A glycine, flanked by a leucine and an asparagine, sits in the target loop at the middle of this binding site. The target is a carboxypeptidase regulatory-like domain-containing protein from Cytophagia, and the binder is an antibody Fv. All structures and binding effects described here are computed, not measured.

Target sequence: MKRLLMIVLLAGAAMAMPNEAEAQIFSTKLRLTVLDELGNIVKGAEVALYKTEADYAREENPVQEPMLTDQKGRVTFKKLTPMSYWVVVRKGDKDNAGGGEIVSKLEEGKLNKANVVISDGL

Starting design: VH: QVQLVQSGAEVKKPGSSVKVSCKASGYTFEDYGLHWVRQAPGQGLEWIGVIMLLLDLTAYNQKFKGRATITADKSTSTAYMELSSLRSEDTAVYYCARNPNSDDYDPPSGSVWGQGTLVTVSS VL: QIQLTQSPSSLSASVGDRVTITCSASSSVKSIYWYQQKPGKAPKAWIYKASNLISGVPSRFSGSGSGTDYTLTISSLQPEDFATYYCQQASFNSSTFGGGTKVEIK

Predicted starting complex, target first:
Amino acid sequence: MKRLLMIVLLAGAAMAMPNEAEAQIFSTKLRLTVLDELGNIVKGAEVALYKTEADYAREENPVQEPMLTDQKGRVTFKKLTPMSYWVVVRKGDKDNAGGGEIVSKLEEGKLNKANVVISDGL
Amino acid sequence: QVQLVQSGAEVKKPGSSVKVSCKASGYTFEDYGLHWVRQAPGQGLEWIGVIMLLLDLTAYNQKFKGRATITADKSTSTAYMELSSLRSEDTAVYYCARNPNSDDYDPPSGSVWGQGTLVTVSS
Amino acid sequence: QIQLTQSPSSLSASVGDRVTITCSASSSVKSIYWYQQKPGKAPKAWIYKASNLISGVPSRFSGSGSGTDYTLTISSLQPEDFATYYCQQASFNSSTFGGGTKVEIK
């Protein structure tokens, strides 16, 4: 029993993560990091999530208000349903077509992380 | 100011390996992709590969199939390129480079290249 | 893999001449970057996204093109423009350089 608790506390040694971070994440969250095709972070990119391919294709009915990436090229969506999402990312003439269009089913109650690459359209 | 400083010249025998270092300063190391490019004497530029530091992902020119390994140590802002099974045709100047940000809104100025590292492979 | 063919491989021109260098891609690319390299020096970024001059590049330089065909033009060649010019394409997980164009002044 005590050993099982110490295995859970392996977060402190092997997959150590602050217990505070997990305790604060009761909602399902998704953090997206946006990069360009040269591997540079993209600040101020607009990110939208969609529940369905149809909504994604029309860019209608985003699950939440679209958000802009911060100074690290990141955005975090909170209070998500633990499902798969379609993603649209845009900055100027760049978008994420062919660079990561769907995020796999999110793990419930955790901070899920994914990366998206944007590039120029042709 | 942004700088990329590379390790010194190397003389190697065929079949050995070389590991070139590239220390970055003056910018947030993980915010940019870092590329490796070589130039044989009297020849053009040849792309070796890239490390996308935020993702911990690498991509390579197929020509270097399994011979090139690009790594980085984020704590020291240093990237490395190792080339194994060296041949005489691997004699070149090896550069690390950060490409220009094509985004309009907050440029660090231009591309930055290291000074180059001459690797000579002699039989 | 995308190949970039630069033309000509070298040229000789007089001060004041208009010089045009081409970069042709084997298939459509999203954009082209141009570099200037002088002997014994690392390359310098010159033009990004086909047509945008890097800060400090003289206005006699211009770039144009889309799809497979791109050009770099020097409207009035100066002695300091004596260099080799390279085009580059990049995509997710790959990049290619052109073979270079050496510009020599007569």

Numbering runs sequentially along each chain, without an antibody scheme. That glycine is target Gly39, and in the starting design it forms a backbone-to-backbone hydrogen bond with heavy Gly33.

With light p.Lys30Arg in CDR-L1, predicted binding comes out about equal to that of the starting design. Arginine keeps the lysine's contacts with target Ser119, drops Leu122, and adds a salt bridge to Asp95 and hydrogen bonds to the Ala97 and Asp120 backbones. These extra polar contacts bring no clear benefit, so lysine stays.

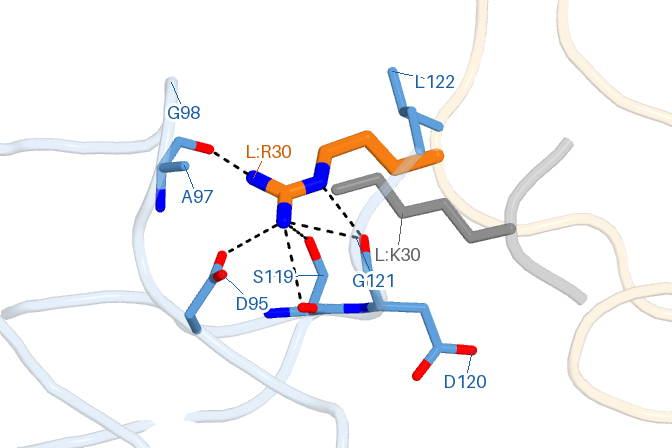
Light p.Lys30Arg near target Asp95, Ala97, Ser119 and Asp120, with the old side chain gray, the new one orange and target residues blue. The close-ups each come from a single predicted structure, whose polar contacts are dashed; the text goes by what most predictions agree on, which may be fewer bonds.

The heavy p.Leu54Ile variant, in CDR-H2, is predicted to bind better than the starting design. Leucine rests against target Ile41 and Arg74. Isoleucine keeps both, reaches Lys72 and gains a hydrogen bond from its own backbone to Arg74. Branching nearer the backbone may fit this patch better, where the long stems of lysine and arginine offer nonpolar surface. The swap is carried forward.

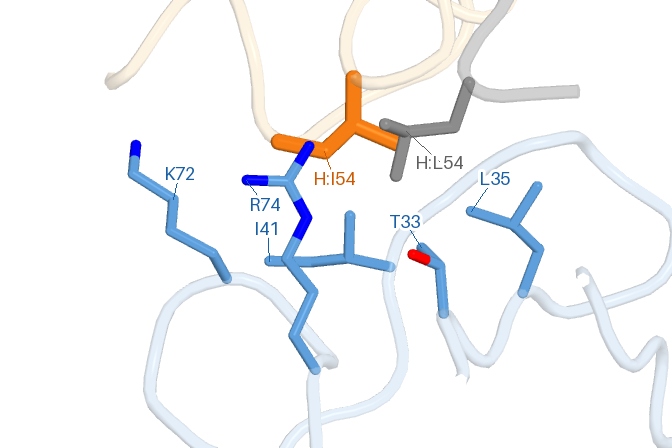
Heavy p.Leu54Ile beside target Ile41, Lys72 and Arg74.

Light p.Tyr33Phe, in CDR-L1, neither helps nor hurts modelled binding. Either ring lies against target Leu38, suggesting that the hydroxyl adds little. Heavy Pro100 and Ser102 lose their respective contacts with target Asn40 and Asp36, at no evident cost. Tyrosine is retained.

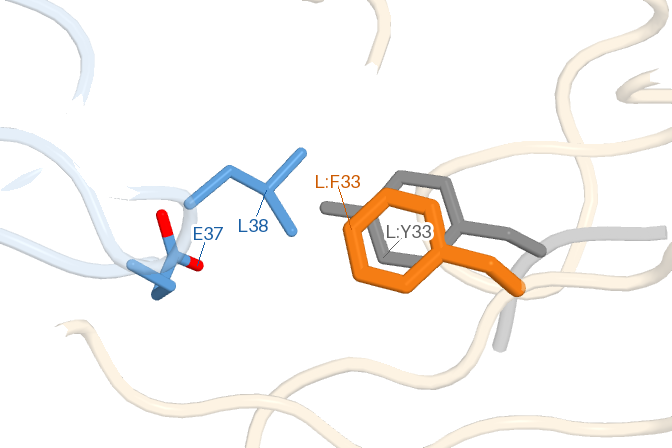
Light p.Tyr33Phe beside target Glu37 and Leu38.

With heavy p.Pro100Thr in CDR-H3, predicted binding comes out stronger than for the best design so far. The proline backbone hydrogen-bonds to target Asn40, whereas threonine only grazes Leu38 and Asn40. The heavy Asn99 backbone now bonds to target Asn40, and heavy Tyr105 leans on that residue and bonds to target Asp36. Heavy Ser102 leaves target Asp36, and heavy Ile54 loses its backbone bond. Removing the proline ring may let the loop settle more favorably, and the swap is kept.

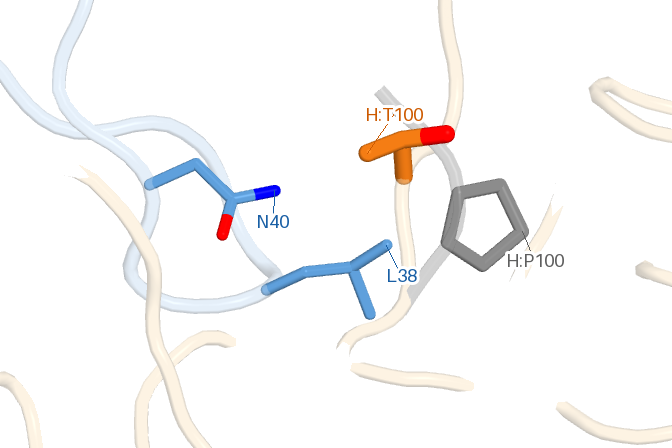
Heavy p.Pro100Thr beside target Leu38 and Asn40.

The variant combining heavy p.Met52Val and p.Leu55His, both in CDR-H2, is predicted to bind far worse than the best design so far. Beforehand, methionine covers target Gly39 and leucine sits against Thr33, Leu35 and Asn115. The variant cannot be placed reliably on the target, so its contacts are unknown. Valine may be too short or histidine too polar, but their effects cannot be separated. Both are dropped.

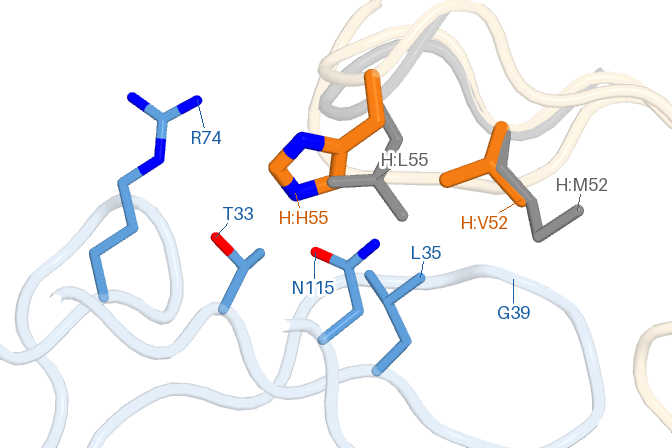
Heavy p.Met52Val and p.Leu55His laid onto the earlier design's pose, near target Thr33, Leu35, Gly39 and Asn115.

Heavy p.Gly33Asn, in CDR-H1, badly hurts predicted binding. The glycine backbone hydrogen-bonds to target Gly39 and Asn40, while asparagine yields no dependable model of the complex. Such a close backbone approach probably leaves little room for a side chain, and glycine stays.

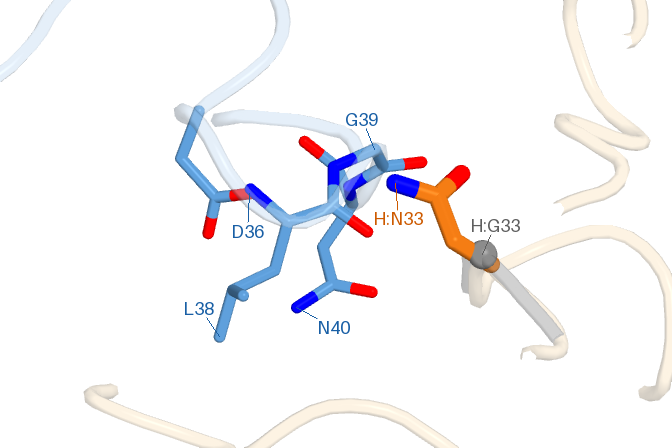
Heavy p.Gly33Asn laid onto the earlier design's pose, near target Leu38, Gly39 and Asn40.

With heavy p.His35Arg in CDR-H1, computed binding comes out far weaker. Histidine hydrogen-bonds to the backbone of target Leu38, a residue that arginine hardly meets. Heavy Asn99 and Tyr105 also lose their contacts with the target loop. Arginine is plausibly too long to bond in the same spot, and it is discarded.

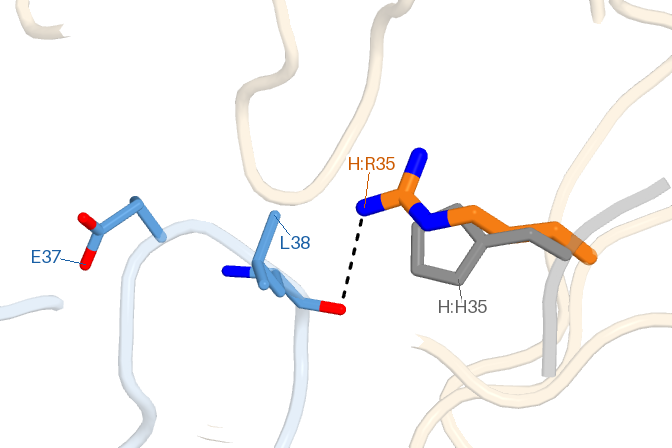
Heavy p.His35Arg beside target Glu37 and Leu38.

The light p.Phe92Trp variant, in CDR-L3, is judged about equivalent to the best design so far in predicted binding. Both residues touch target Val117 and share a backbone hydrogen bond with Glu37, so the larger ring seems to find nothing new. Elsewhere, heavy Glu30 loses its salt bridge to target Lys72. Phenylalanine remains.

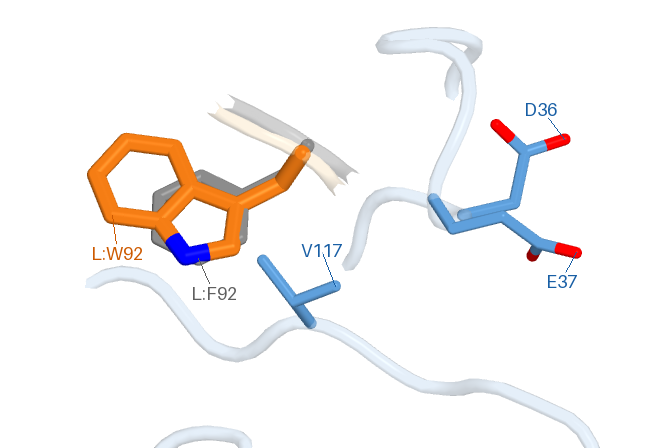
Light p.Phe92Trp beside target Glu37 and Val117.

Heavy p.Ser102Glu, in CDR-H3, helps predicted binding. Serine only brushes target Lys94, and glutamate has no lasting partner on the target. Heavy Asp104 ends up near the like charge of target Asp36, and light Lys49 no longer rests on target Asp120. These contacts do not explain the gain, but the swap is carried forward.

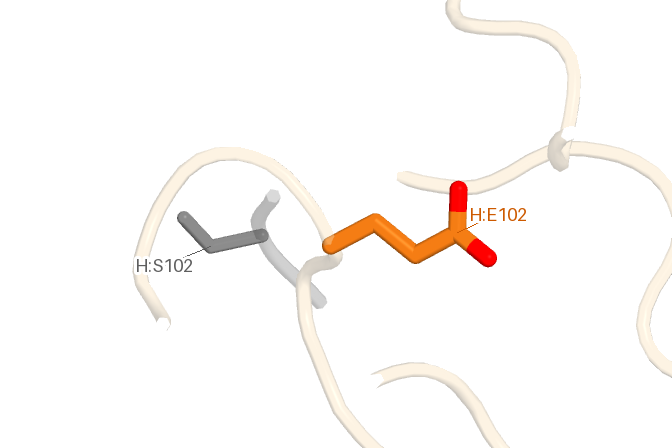
Heavy p.Ser102Glu, with the old binder laid onto the new pose and no target residue close enough to draw.

With heavy p.Ser111Gly in CDR-H3, modelled binding comes out far weaker. Neither residue holds a contact with the target. Heavy Asn101 loses a hydrogen bond to target Glu37, while heavy Asn99 and light Lys30 gain some packing. This hardly accounts for so large a loss, though glycine might make the loop too flexible. Serine is retained.

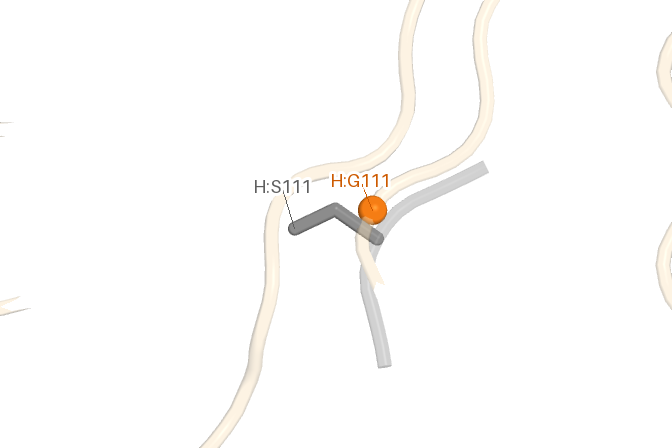
Heavy p.Ser111Gly, with no target residue close enough to draw.

The variant pairing heavy p.Gly33Ala with light p.Ser31Tyr is predicted to bind far worse. Alanine presses against target Gly39 and keeps the bond to Asn40, but the backbone pairing with Gly39 is gone, as is the bond from heavy His35 to target Leu38. In CDR-L1, tyrosine trades the serine's hydrogen bond to target Glu37 for one to Asp120. Crowding at heavy position 33 would fit the asparagine result too, although either swap could be responsible here. Neither is kept.

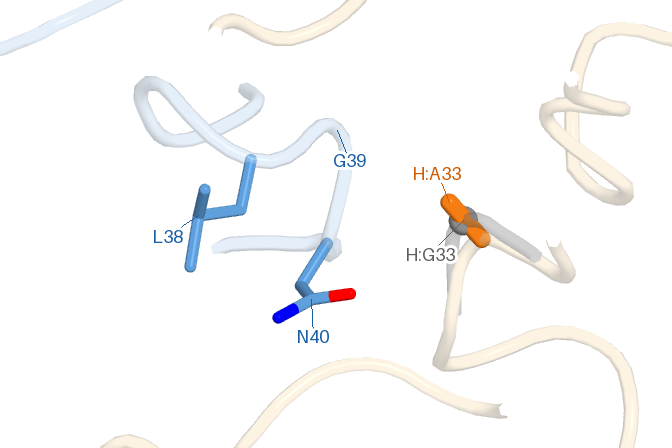
Heavy p.Gly33Ala beside target Leu38, Gly39 and Asn40.

Together, heavy p.Asp31Ser in CDR-H1 and heavy p.Leu55Ile in CDR-H2 help computed binding. Serine preserves the aspartate's backbone bond and packing with target Ile41 but gives up the salt bridge to Lys72. Isoleucine meets target Thr33, Leu35 and Asn115, just as leucine does. Heavy Asn101 shifts its hydrogen bond from target Glu37 to Asp36. The contacts offer no clear cause, and neither swap can be credited alone. Both are carried forward.

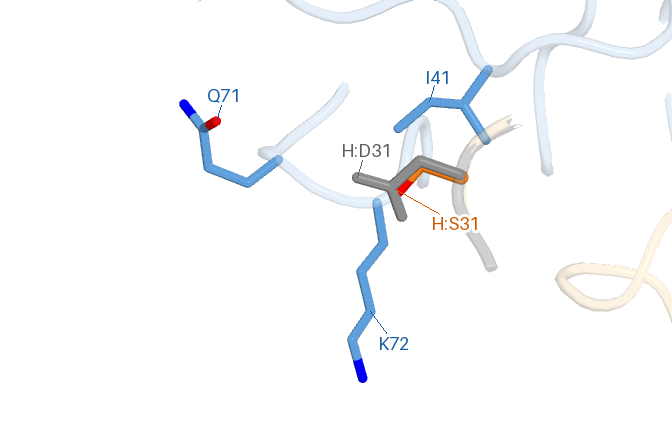
Heavy p.Asp31Ser beside target Ile41 and Lys72.

With light p.Ala90Ile and p.Phe92Ile in CDR-L3, predicted binding comes out weaker than for the best design so far. Light Ile90 sits against target Leu38, which alanine only skims, and light Ile92 adds target Leu35 and Gly39 to the phenylalanine's contacts. Heavy Glu102 gains a salt bridge to target Lys94, but heavy Asn99, heavy Asn101 and light Lys30 lose hydrogen bonds. The added bulk may nudge the target loop out of place. The pair is dropped.

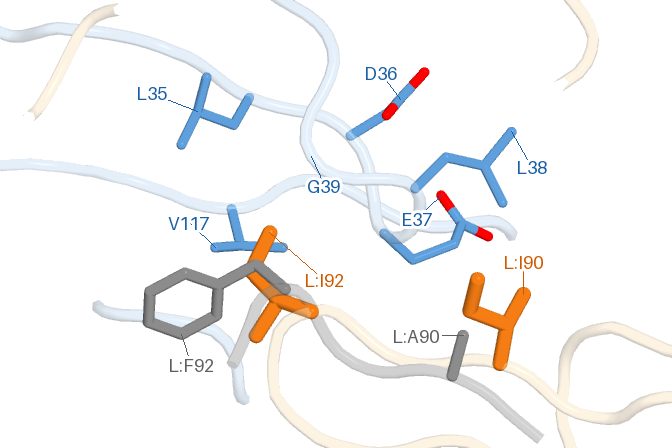
Light p.Ala90Ile and p.Phe92Ile near target Leu35, Leu38, Gly39 and Val117.

The variant with light p.Phe92Ile alone is predicted to bind about as well as the best design so far. Isoleucine keeps the contacts with target Glu37 and Val117 and adds Leu35. This points to light p.Ala90Ile as the liability in the preceding pair, at least in that combination. Phenylalanine stays.

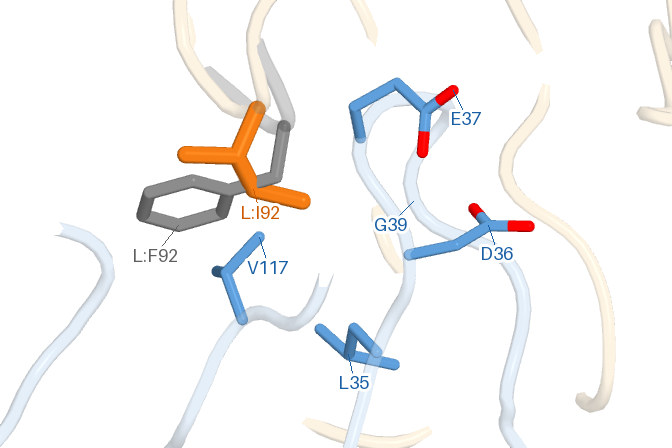
Light p.Phe92Ile beside target Leu35, Glu37 and Val117.

The best design overall carries heavy p.Asp31Ser, p.Leu54Ile, p.Leu55Ile, p.Pro100Thr and p.Ser102Glu, with the light chain unchanged. It is predicted to bind far better than the starting design, and its interface is modelled with confidence.

Final design: VH: QVQLVQSGAEVKKPGSSVKVSCKASGYTFESYGLHWVRQAPGQGLEWIGVIMLIIDLTAYNQKFKGRATITADKSTSTAYMELSSLRSEDTAVYYCARNTNEDDYDPPSGSVWGQGTLVTVSS VL: QIQLTQSPSSLSASVGDRVTITCSASSSVKSIYWYQQKPGKAPKAWIYKASNLISGVPSRFSGSGSGTDYTLTISSLQPEDFATYYCQQASFNSSTFGGGTKVEIK

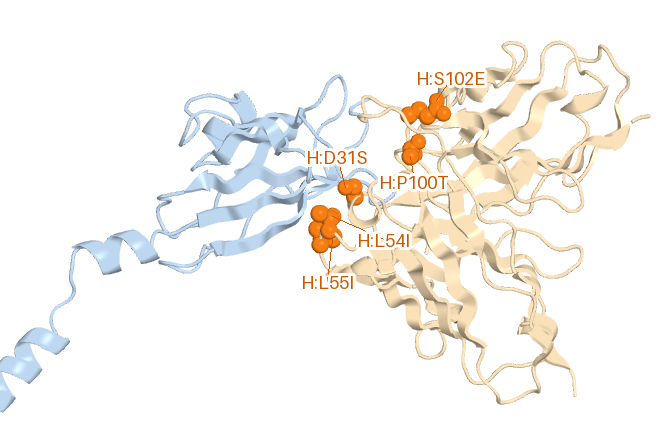
The whole final complex, with the target pale blue, the binder pale orange and side chains that differ from the start as orange spheres.

Against this target, the predictions favor a close, hydrogen-bonded fit to the loop from Asp36 to Ile41. That means glycine at heavy 33, histidine at heavy 35, and backbone pairing from heavy 31 and light 92. On the neighboring strands they favor aliphatic side chains, with isoleucine at heavy 54 and isoleucine or leucine at heavy 55, alongside heavy Met52 over the loop. Light 33 accepts tyrosine or phenylalanine, and light 92 accepts phenylalanine, tryptophan or isoleucine. In CDR-H3 they prefer heavy Thr100, Glu102 and Ser111, despite little direct contact.

The predictions argue against a side chain at heavy 33, arginine at heavy 35, glycine at heavy 111, heavy Val52 combined with His55, and probably extra bulk at light 90. Added salt bridges or packing contacts are no reliable sign of stronger predicted binding.